Engineer: The target is a thioredoxin family protein, with this sequence: MKHLKPQARENTVLKMLLKGFFLLTFLGASASAFAGTQPYNKAQFDGALAHGKPVVIWFHASWCPTCRAQQPAVDRLATSSEMKDVTVFVADFDKETALEKALRVAQQSTFVVFRGGREVARSTGETDEQAIRATWGKAL

The starting nanobody, numbered sequentially along its chain, is: QVQLVESGGGLVQAEGSLRLSCLVSGDISSIYGMGWYRQAPGKQREFVARIDDDGDTDYADSVRGRFTISKDNSKKTLYLQMGSLQPEDTAVYYCRLSSPRSYWGQGTQVTVSS

Predicted complex (target, then binder):
Amino acid sequence: MKHLKPQARENTVLKMLLKGFFLLTFLGASASAFAGTQPYNKAQFDGALAHGKPVVIWFHASWCPTCRAQQPAVDRLATSSEMKDVTVFVADFDKETALEKALRVAQQSTFVVFRGGREVARSTGETDEQAIRATWGKAL
Amino acid sequence: QVQLVESGGGLVQAEGSLRLSCLVSGDISSIYGMGWYRQAPGKQREFVARIDDDGDTDYADSVRGRFTISKDNSKKTLYLQMGSLQPEDTAVYYCRLSSPRSYWGQGTQVTVSS
């Protein structure tokens, strides 16, 4: 009596364990997506634009009450499924002076939005989540 | 170390004029631009005017046509000529220098009485 051994069953369990491990690794990557935003970095920004990725830059200052009022909307939108493909950079208004000159950004609380490697929208001082959502949505 | 010192603030009646000065001192590696910001009581600091190292200017809509920014590089001094002043222009005015990082002055009070 020559029947197949449960060898295929062990290979199936190994594939399930590898898929489970890959799923856990994917959940780890999803944890970084829950952060939602990242510090502005020139090389990462230039790379994102070169690949045509949707980008939002938020010009933020620690002394800015309007930036504080924007924070809840930024947190919700940056972690939303709607904005999952949008890369959101936080640019320190007091540090990112070269970027501010290049983009002609004059004030903290500014969003600058990119689609397909070019700027498509901006806003300054907006705190209403629906208005911020509409502005960021131009990246998509 | 870089220092910015504003002067020329004071009390003025509505429709009056003031000229603010900002003296820059210290070792500065490069200058991308300079600007004026203001903070009224109970409000956030807001942009007023900017002049880039190329001489390009930009103004907040609320002051466009009334205020003029200028600089004198030989004196390391930034100016804000403020005309047609209104009570809503009452604020502490801050000078900003944009270099590889930003620098702020301590501010000068402008008070416009009706």
């Amino acid at each position: 009596m020559k029947h197949l051994k449960p060898q295929a069953r062990e290979n199936t369990v190994l594939k399930m364990l590898l898929k489970g491990f890959f799923l856990l690794t994917f959940l780890g990557a999803s944890a970084s997506a829950f952060a939602g935003t990242q510090p502005y970095n020139k090389a990462q920004f230039d790379g994102a634009l070169a690949h045509g990725k949707p980008v939002v830059i938020w010009f933020h200052a620690s002394w800015c009450p309007t930036c504080r009022a924007q924070q809840p909307a930024v947190d919700r939108l940056a972690t939303s499924s709607e904005m999952k493909d949008v890369t959101v950079f936080v640019a320190d208004f007091d540090k990112e002076t070269a970027l501010e000159k290049a983009l002609r950004v004059a004030q903290q609380s500014t969003f600058v939005v990119f689609r397909g490697g070019r700027e498509v929208a901006r806003s300054t001082g907006e705190t209403d989540e629906q208005a911020i959502r509409a502005t960021w949505g131009k990246a998509l | 170390q870089v220092q910015l010192v504003e002067s020329g603030g004071g009390l003025v009646q509505a429709e009056g004029s003031l000229r603010l000065s900002c003296l820059v001192s210290g070792d500065i590696s490069s200058i991308y631009g300079m600007g004026w910001y203001r903070q009224a009581p109970g409000k956030q600091r807001e942009f007023v005017a900017r002049i880039d190292d190329d001489g390009d200017t930009d103004y907040a809509d609320s002051v466009r046509g009334r205020f003029t920014i200028s600089k004198d590089n030989s004196k390391k001094t930034l100016y804000l000529q403020m005309g047609s002043l209104q009570p809503e222009d009452t604020a502490v005015y801050y000078c900003r220098l944009s270099s590889p990082r930003s620098y702020w002055g301590q501010g000068t009070q402008v008070t416009v009485s009706s």

Analyst: All structures and binding outcomes here are computational estimates, and none has been measured.

Engineer: Round one is R96L/S102N, in CDR3. Arg96 rests against target Phe93, hydrogen-bonds to its backbone and forms a salt bridge with target Glu100. Ser102 hydrogen-bonds to the backbone and side chain of target Asp94. What happens?

Analyst: Predicted binding is greatly reduced, and the binder cannot be placed reliably. Losing arginine's charge could matter, but there are no dependable contacts to confirm that. The start remains the working design.

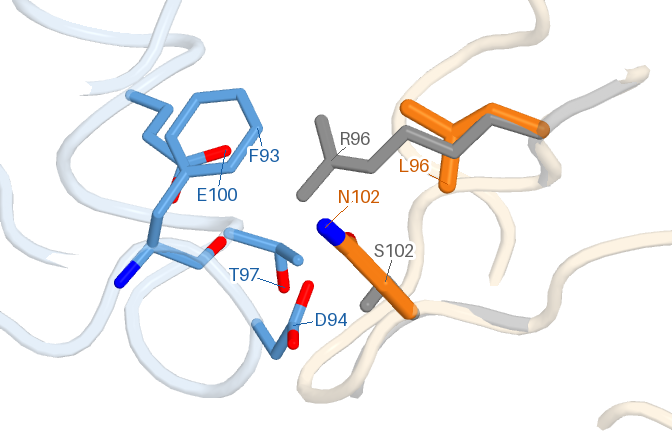
R96L/S102N overlaid on the earlier pose near target Phe93, Asp94 and Glu100, with old side chains gray, new ones orange and target residues blue. Dashes in these pictures mark polar contacts in a single prediction; the discussion ignores those that don't recur across predictions.

Engineer: Round two, R96I/S99P/S102Y, changes the same pair plus Ser99, whose backbone hydrogen-bonds to target Thr97.

Analyst: Predicted binding is much weaker. The binder docks differently, with Pro99 against target Pro65 and neither Ile96 nor Tyr102 holding a contact. The original CDR3 bonds probably help set its orientation.

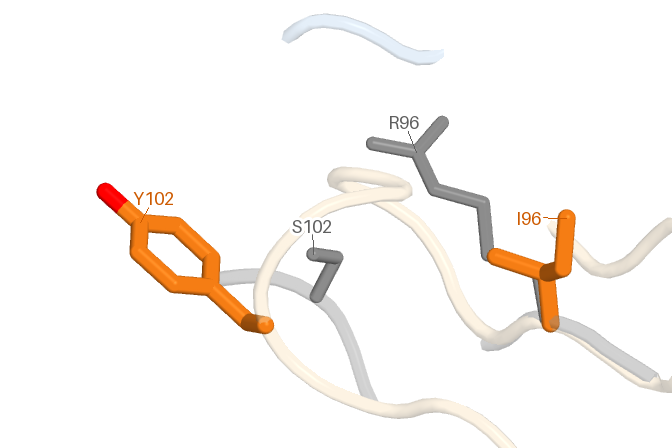
R96I and S102Y, with the old binder overlaid on the new pose and no target residue near enough to draw.

Engineer: Round three is Y32F/D58E/S98M. Tyr32 in CDR1 lies against target Thr97, Ala98 and Lys101, Asp58 in CDR2 has no lasting contact, and Ser98 in CDR3 touches target Thr97.

Analyst: Predicted binding is improved, and this becomes the working design. Phe32 meets target Thr97 and Ala98, Met98 meets target Thr97, and Glu58 grazes target Arg104 and Ala106. Binder Asp52 loses its salt bridge to target Arg104, and Ser99 its hydrogen bond. Less polar side chains may suit this target helix, though no edit is isolated.

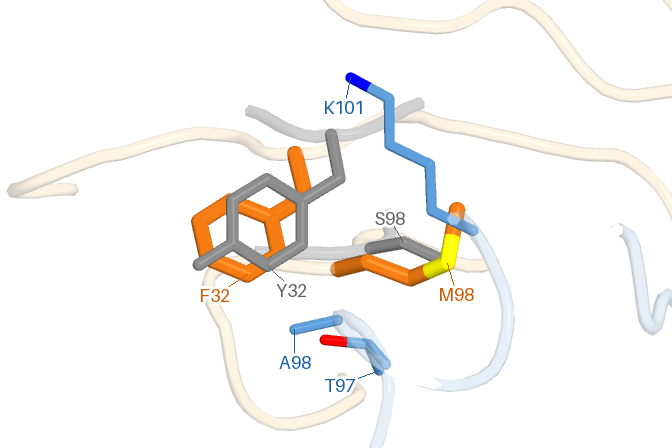
Y32F and S98M beside target Thr97, Ala98 and Lys101.

Engineer: Round four is R50V/S102H. Arg50 in CDR2 hydrogen-bonds to the backbone of target Val105, and Ser102 still holds target Asp94.

Analyst: By the model, this is far less likely to bind. The binder shifts, putting Val50 on target Trp63 and His102 by target Glu100 and Val105. Binder Phe32 leaves the helix, and framework Tyr37 loses its bond to target Ala106. The replaced residues may help keep the surfaces aligned.

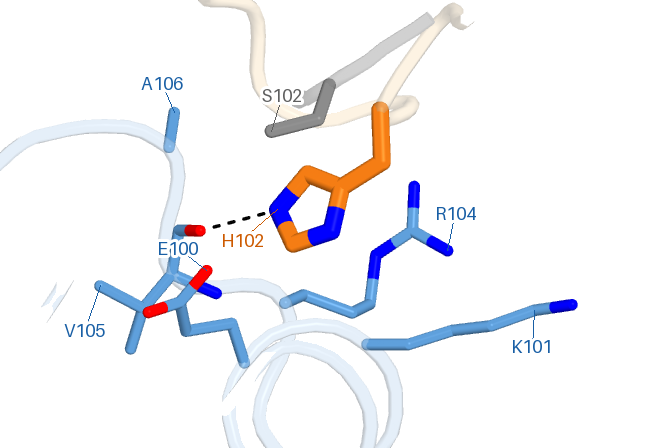
S102H near target Glu100, Arg104 and Val105, with the old binder overlaid on the new pose.

Engineer: What about round five, D54P/S102N? Asp54 in CDR2 has no stable partner, while Ser102 has target Asp94.

Analyst: Predicted binding is sharply reduced. In a different pose, Asn102 bonds to the backbone of target Ala106, and Pro54 finds no partner. Either a constrained CDR2 or a disturbed CDR3 could be responsible.

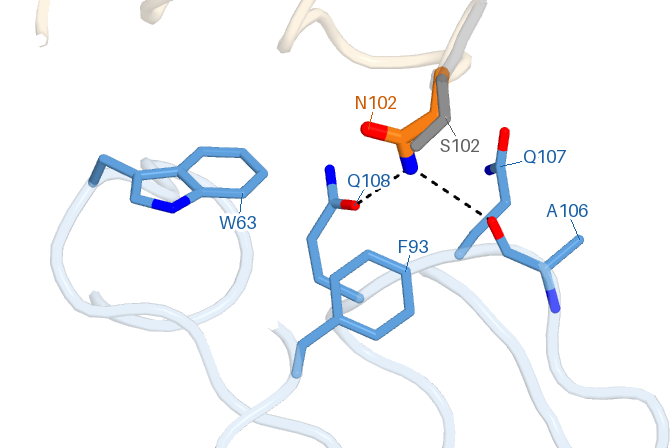
S102N near target Phe93, Ala106 and Gln107, with the old binder overlaid on the new pose.

Engineer: Round six is D52W/P100D. Asp52 in CDR2 only brushes target Lys101, and the backbone of Pro100 in CDR3 hydrogen-bonds to target Thr97.

Analyst: Predicted binding is stronger, so both edits join the working design. Trp52 lies against target Lys101, while Asp100 just reaches target Lys95. Binder Asp54 gains a salt bridge to Lys101, and Ser99 regains its bond to target Thr97. The broad tryptophan ring may steady the lysine's hydrocarbon stem, though P100D could also contribute.

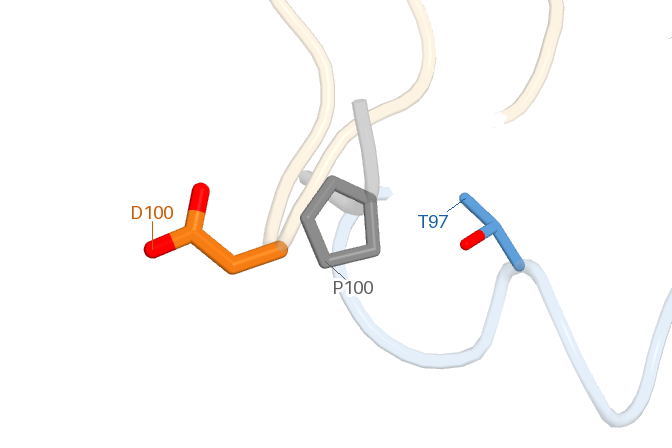
P100D beside target Thr97.

Engineer: Round seven, R96F/S99K/S102D, replaces the residues holding target Phe93, Glu100, Thr97 and Asp94.

Analyst: Predicted binding is far weaker, with no trustworthy placement to interpret. On chemical grounds, phenylalanine cannot replace the salt bridge, and Asp102 might repel target Asp94.

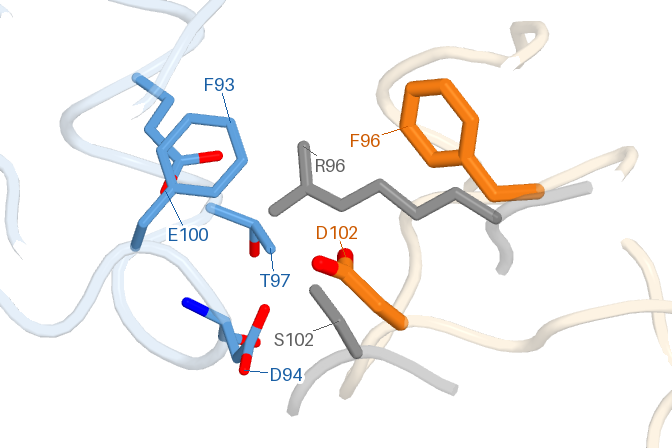
R96F and S102D with target Phe93, Asp94 and Glu100.

Engineer: Round eight is D53A/R96K. Asp53 in CDR2 grazes target Lys101, and Arg96 engages target Phe93 and Glu100.

Analyst: Predicted binding is greatly reduced. Lys96 keeps the salt bridge but loses Phe93. Binder Asp54's bridge also goes, along with hydrogen bonds from Ser102 to target Asp94 and from Gln44 to target Ser109. Charge alone seems insufficient: arginine's flat end can pack and donate several hydrogen bonds at once. D53A may share the blame.

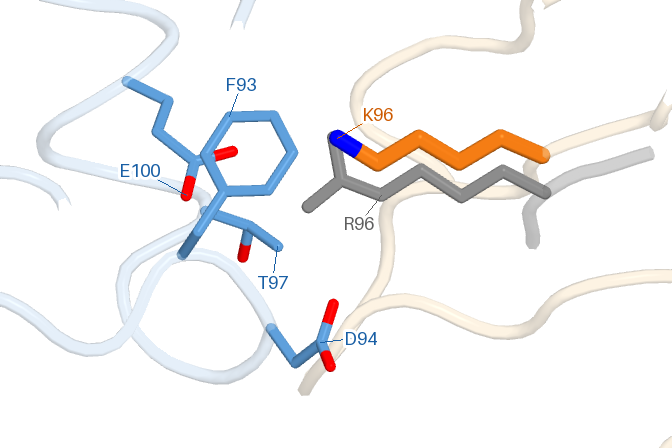
R96K among target Phe93, Asp94 and Glu100.

Engineer: Round nine, D53G/S102K, changes that light contact with target Lys101 and the serine bonded to target Asp94.

Analyst: Predicted binding is reduced. Gly53 has no regular contact, and Lys102 touches Asp94 without the hydrogen bonds, which may explain the decline. In the framework, Arg45 gains a bond to target Gln107, while Gln44 loses one to target Ser109.

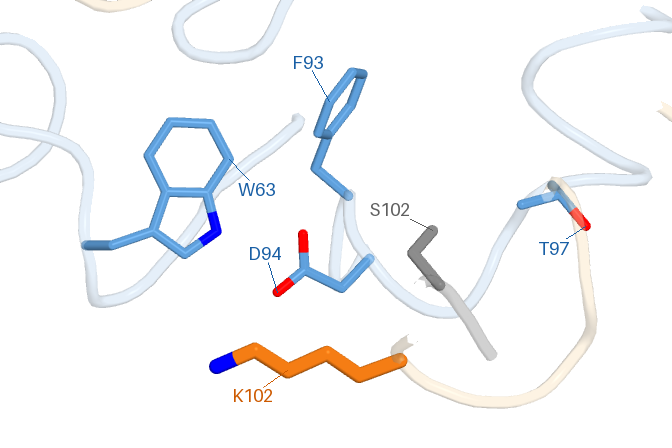
S102K near target Trp63, Phe93 and Asp94.

Engineer: Round ten is W52E/D56N, both in CDR2. Trp52 rests on target Lys101, and Asp56 skims target Arg104.

Analyst: The model makes this much less likely to bind. Glu52 pairs with target Arg104, but Asn56 is disengaged, and the bridges from binder Asp54 to Lys101 and binder Glu58 to Arg104 disappear. The new charge pair apparently cannot make up for those bridges and the ring's packing.

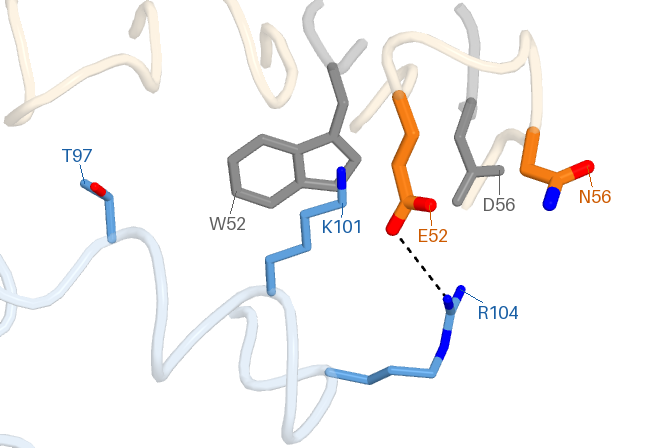
W52E/D56N beside target Lys101 and Arg104.

Engineer: Round eleven is G33N/W52D. Gly33 in CDR1 has no consistent contact, and Trp52 is again on target Lys101.

Analyst: Predicted binding is much weaker. Both new residues merely brush that lysine, and binder Asp54 loses its bridge to it. This fits the idea that tryptophan supports the neighbouring charge pair.

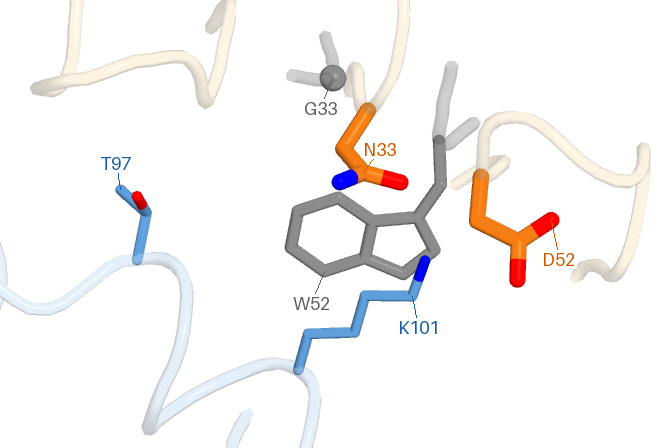
G33N/W52D near target Thr97 and Lys101.

Engineer: Round twelve is F32L/D54E. In the working design, Phe32 now only grazes target Thr97, and Asp54 pairs with target Lys101.

Analyst: Predicted binding is improved, and both edits are carried forward. Leu32 sits against target Thr97 and Lys101, and Glu54 keeps the bridge. Binder Met98 now reaches target Glu100, though Gln44 loses its bond to target Ser109. Leucine may fit the helix more closely, with the longer acid adding reach.

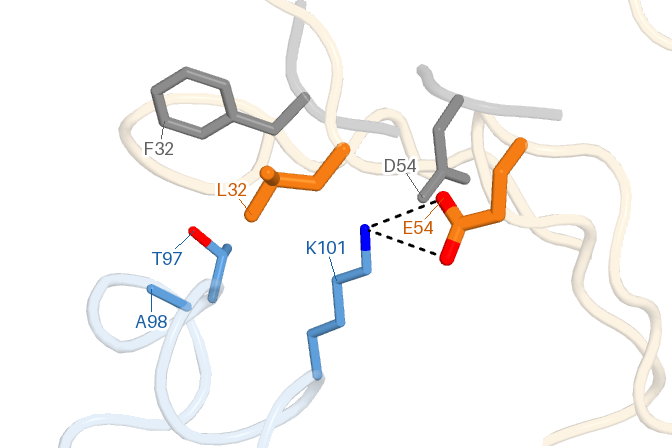
F32L/D54E beside target Thr97, Ala98 and Lys101.

Engineer: Round thirteen is W52Y/R101H/S102L. Trp52 meets target Lys101, CDR3's Arg101 lightly touches target Asp94, Lys95 and Thr97, and Ser102 bonds to Asp94.

Analyst: Predicted binding is sharply reduced. Tyr52 contacts target Lys101 and Arg104, and His101 stays peripheral. Leu102 keeps the bond between backbones but lacks serine's hydroxyl bond, while binder Met98 trades target Glu100 for Lys101. The missing hydroxyl is one plausible cause among several.

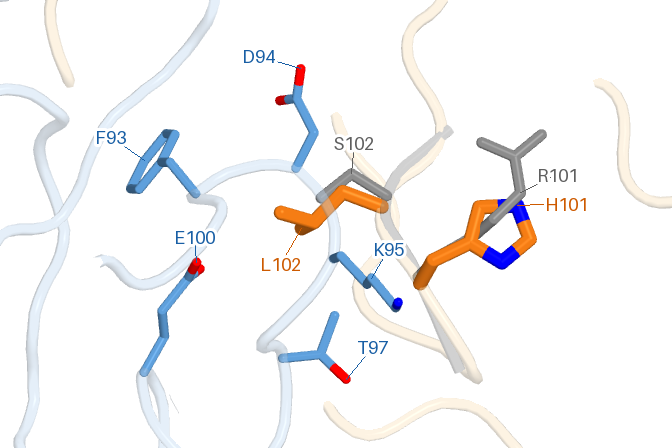
R101H and S102L near target Asp94, Lys95 and Thr97.

Engineer: Round fourteen, E54D/S102G, shortens the partners of target Lys101 and Asp94. How does it fare?

Analyst: Predicted binding is weaker. Asp54 makes no bridge here, although it did earlier. Gly102 retains only the bond between backbones, and binder Met98 loses target Glu100. Both the acid's reach and the serine's side chain may matter.

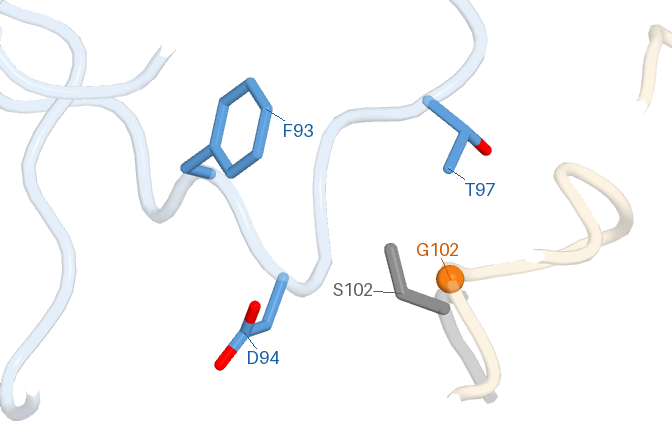
S102G with target Phe93, Asp94 and Thr97.

Engineer: Round fifteen is R101L/S102E. Binder Arg101 skims target Asp94, Lys95 and Thr97, next to Ser102's bonds with Asp94.

Analyst: This is far less likely to bind, by the model. Leu101 makes only glancing contact, and Glu102 presses a negative charge against target Asp94, suggesting repulsion. Binder Met98 again loses target Glu100.

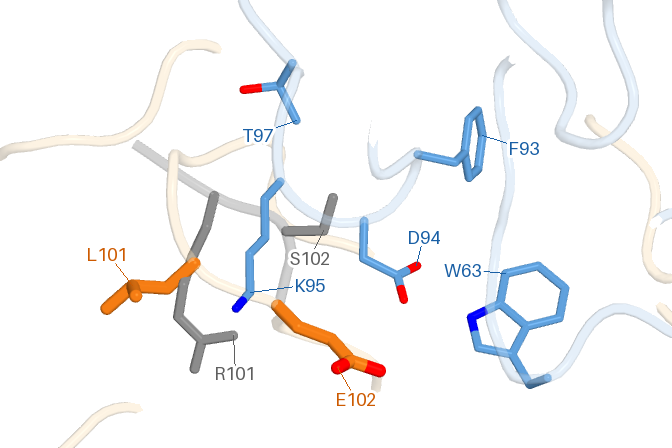
R101L/S102E near target Asp94, Lys95 and Thr97.

Engineer: Round sixteen is E58P/S102N. Glu58 forms a salt bridge with target Arg104, and Ser102 holds target Asp94.

Analyst: Predicted binding is greatly reduced, even though Asn102 hydrogen-bonds to target Phe93 and Asp94, and binder Gln44 and Asp53 gain polar contacts. Pro58 loses the bridge, binder Arg50 loses target Val105 and Ala106, and Met98 loses target Glu100. Disruption around CDR2 may outweigh the added bonds.

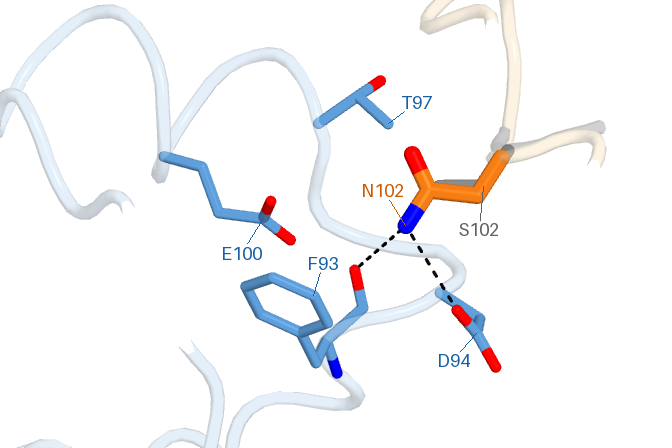
S102N among target Phe93, Asp94 and Glu100.

Engineer: Round seventeen is W52D/E54D/M98F. Trp52 and Glu54 share target Lys101, while Met98 spans target Thr97 and Glu100.

Analyst: Predicted binding is far weaker. Asp52 still touches the lysine, but Asp54 does not hold it, and Phe98 keeps only Thr97. Binder Arg50 also loses target Ala106. A looser grip on the helix is the likely reason.

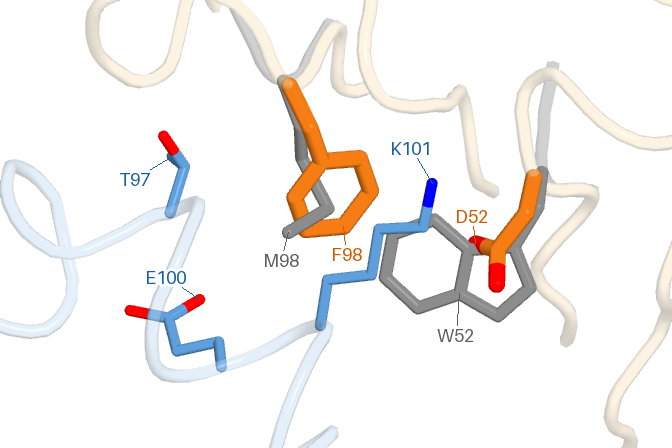
W52D and M98F beside target Thr97, Glu100 and Lys101.

Engineer: Round eighteen is L32D/W52D. Both old residues lie against target Lys101, and Leu32 also meets target Thr97.

Analyst: Predicted binding is much reduced. Both aspartates only skim the helix. Binder Asp53 takes over the lysine bridge from Glu54, and Met98 loses target Glu100. Even beside a positive charge, short acids seem poor substitutes for nonpolar packing.

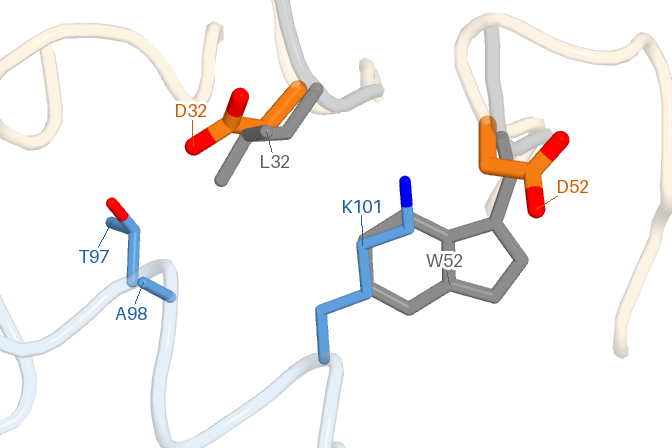
L32D/W52D near target Thr97, Ala98 and Lys101.

Engineer: Which design comes out best overall?

Analyst: The working design from round twelve, which carries Y32L/D52W/D54E/D58E/S98M/P100D. Its predicted binding is far stronger than the start's, and its interface is modelled with confidence.

Its sequence is: QVQLVESGGGLVQAEGSLRLSCLVSGDISSILGMGWYRQAPGKQREFVARIWDEGDTEYADSVRGRFTISKDNSKKTLYLQMGSLQPEDTAVYYCRLMSDRSYWGQGTQVTVSS

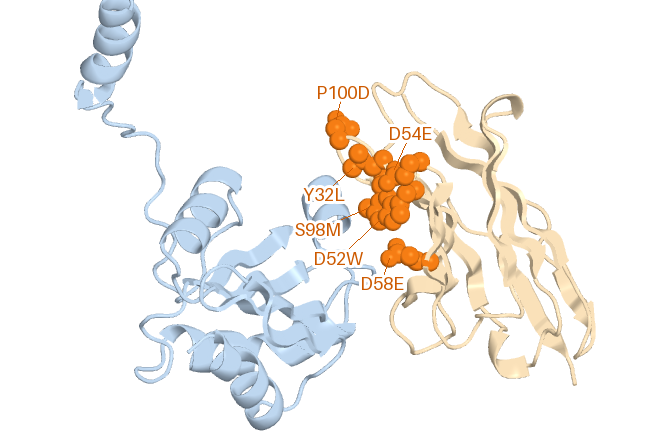
The whole final complex, with the target pale blue, the binder pale orange and side chains that differ from the start as orange spheres.

Engineer: What does this target want from a binder?

Analyst: The predictions favor keeping Arg96 for target Phe93 and Glu100, and a small hydroxyl side chain, Ser102, for the backbone of target Asp94. Every variant replacing either fares worse, though always with other edits present.

Along the target helix from Thr97 to Lys101, they favor nonpolar packing from binder Leu32, Trp52 and Met98. Nearby, the long acids Glu54 and Glu58 pair with target Lys101 and Arg104, and Arg50 bonds to the backbone of target Val105.

The framework supplies the rest, though no edit tests it. Aromatic Tyr37, Phe47 and Trp104 meet target Phe93, Ala106 and Trp63 respectively, while Gln44 and Arg45 bond to target Gln108.

The predictions argue against trading the packing residues at binder positions 32 and 52 for acids, placing negative charge beside target Asp94, or gaining a new bond at the cost of established contacts around it.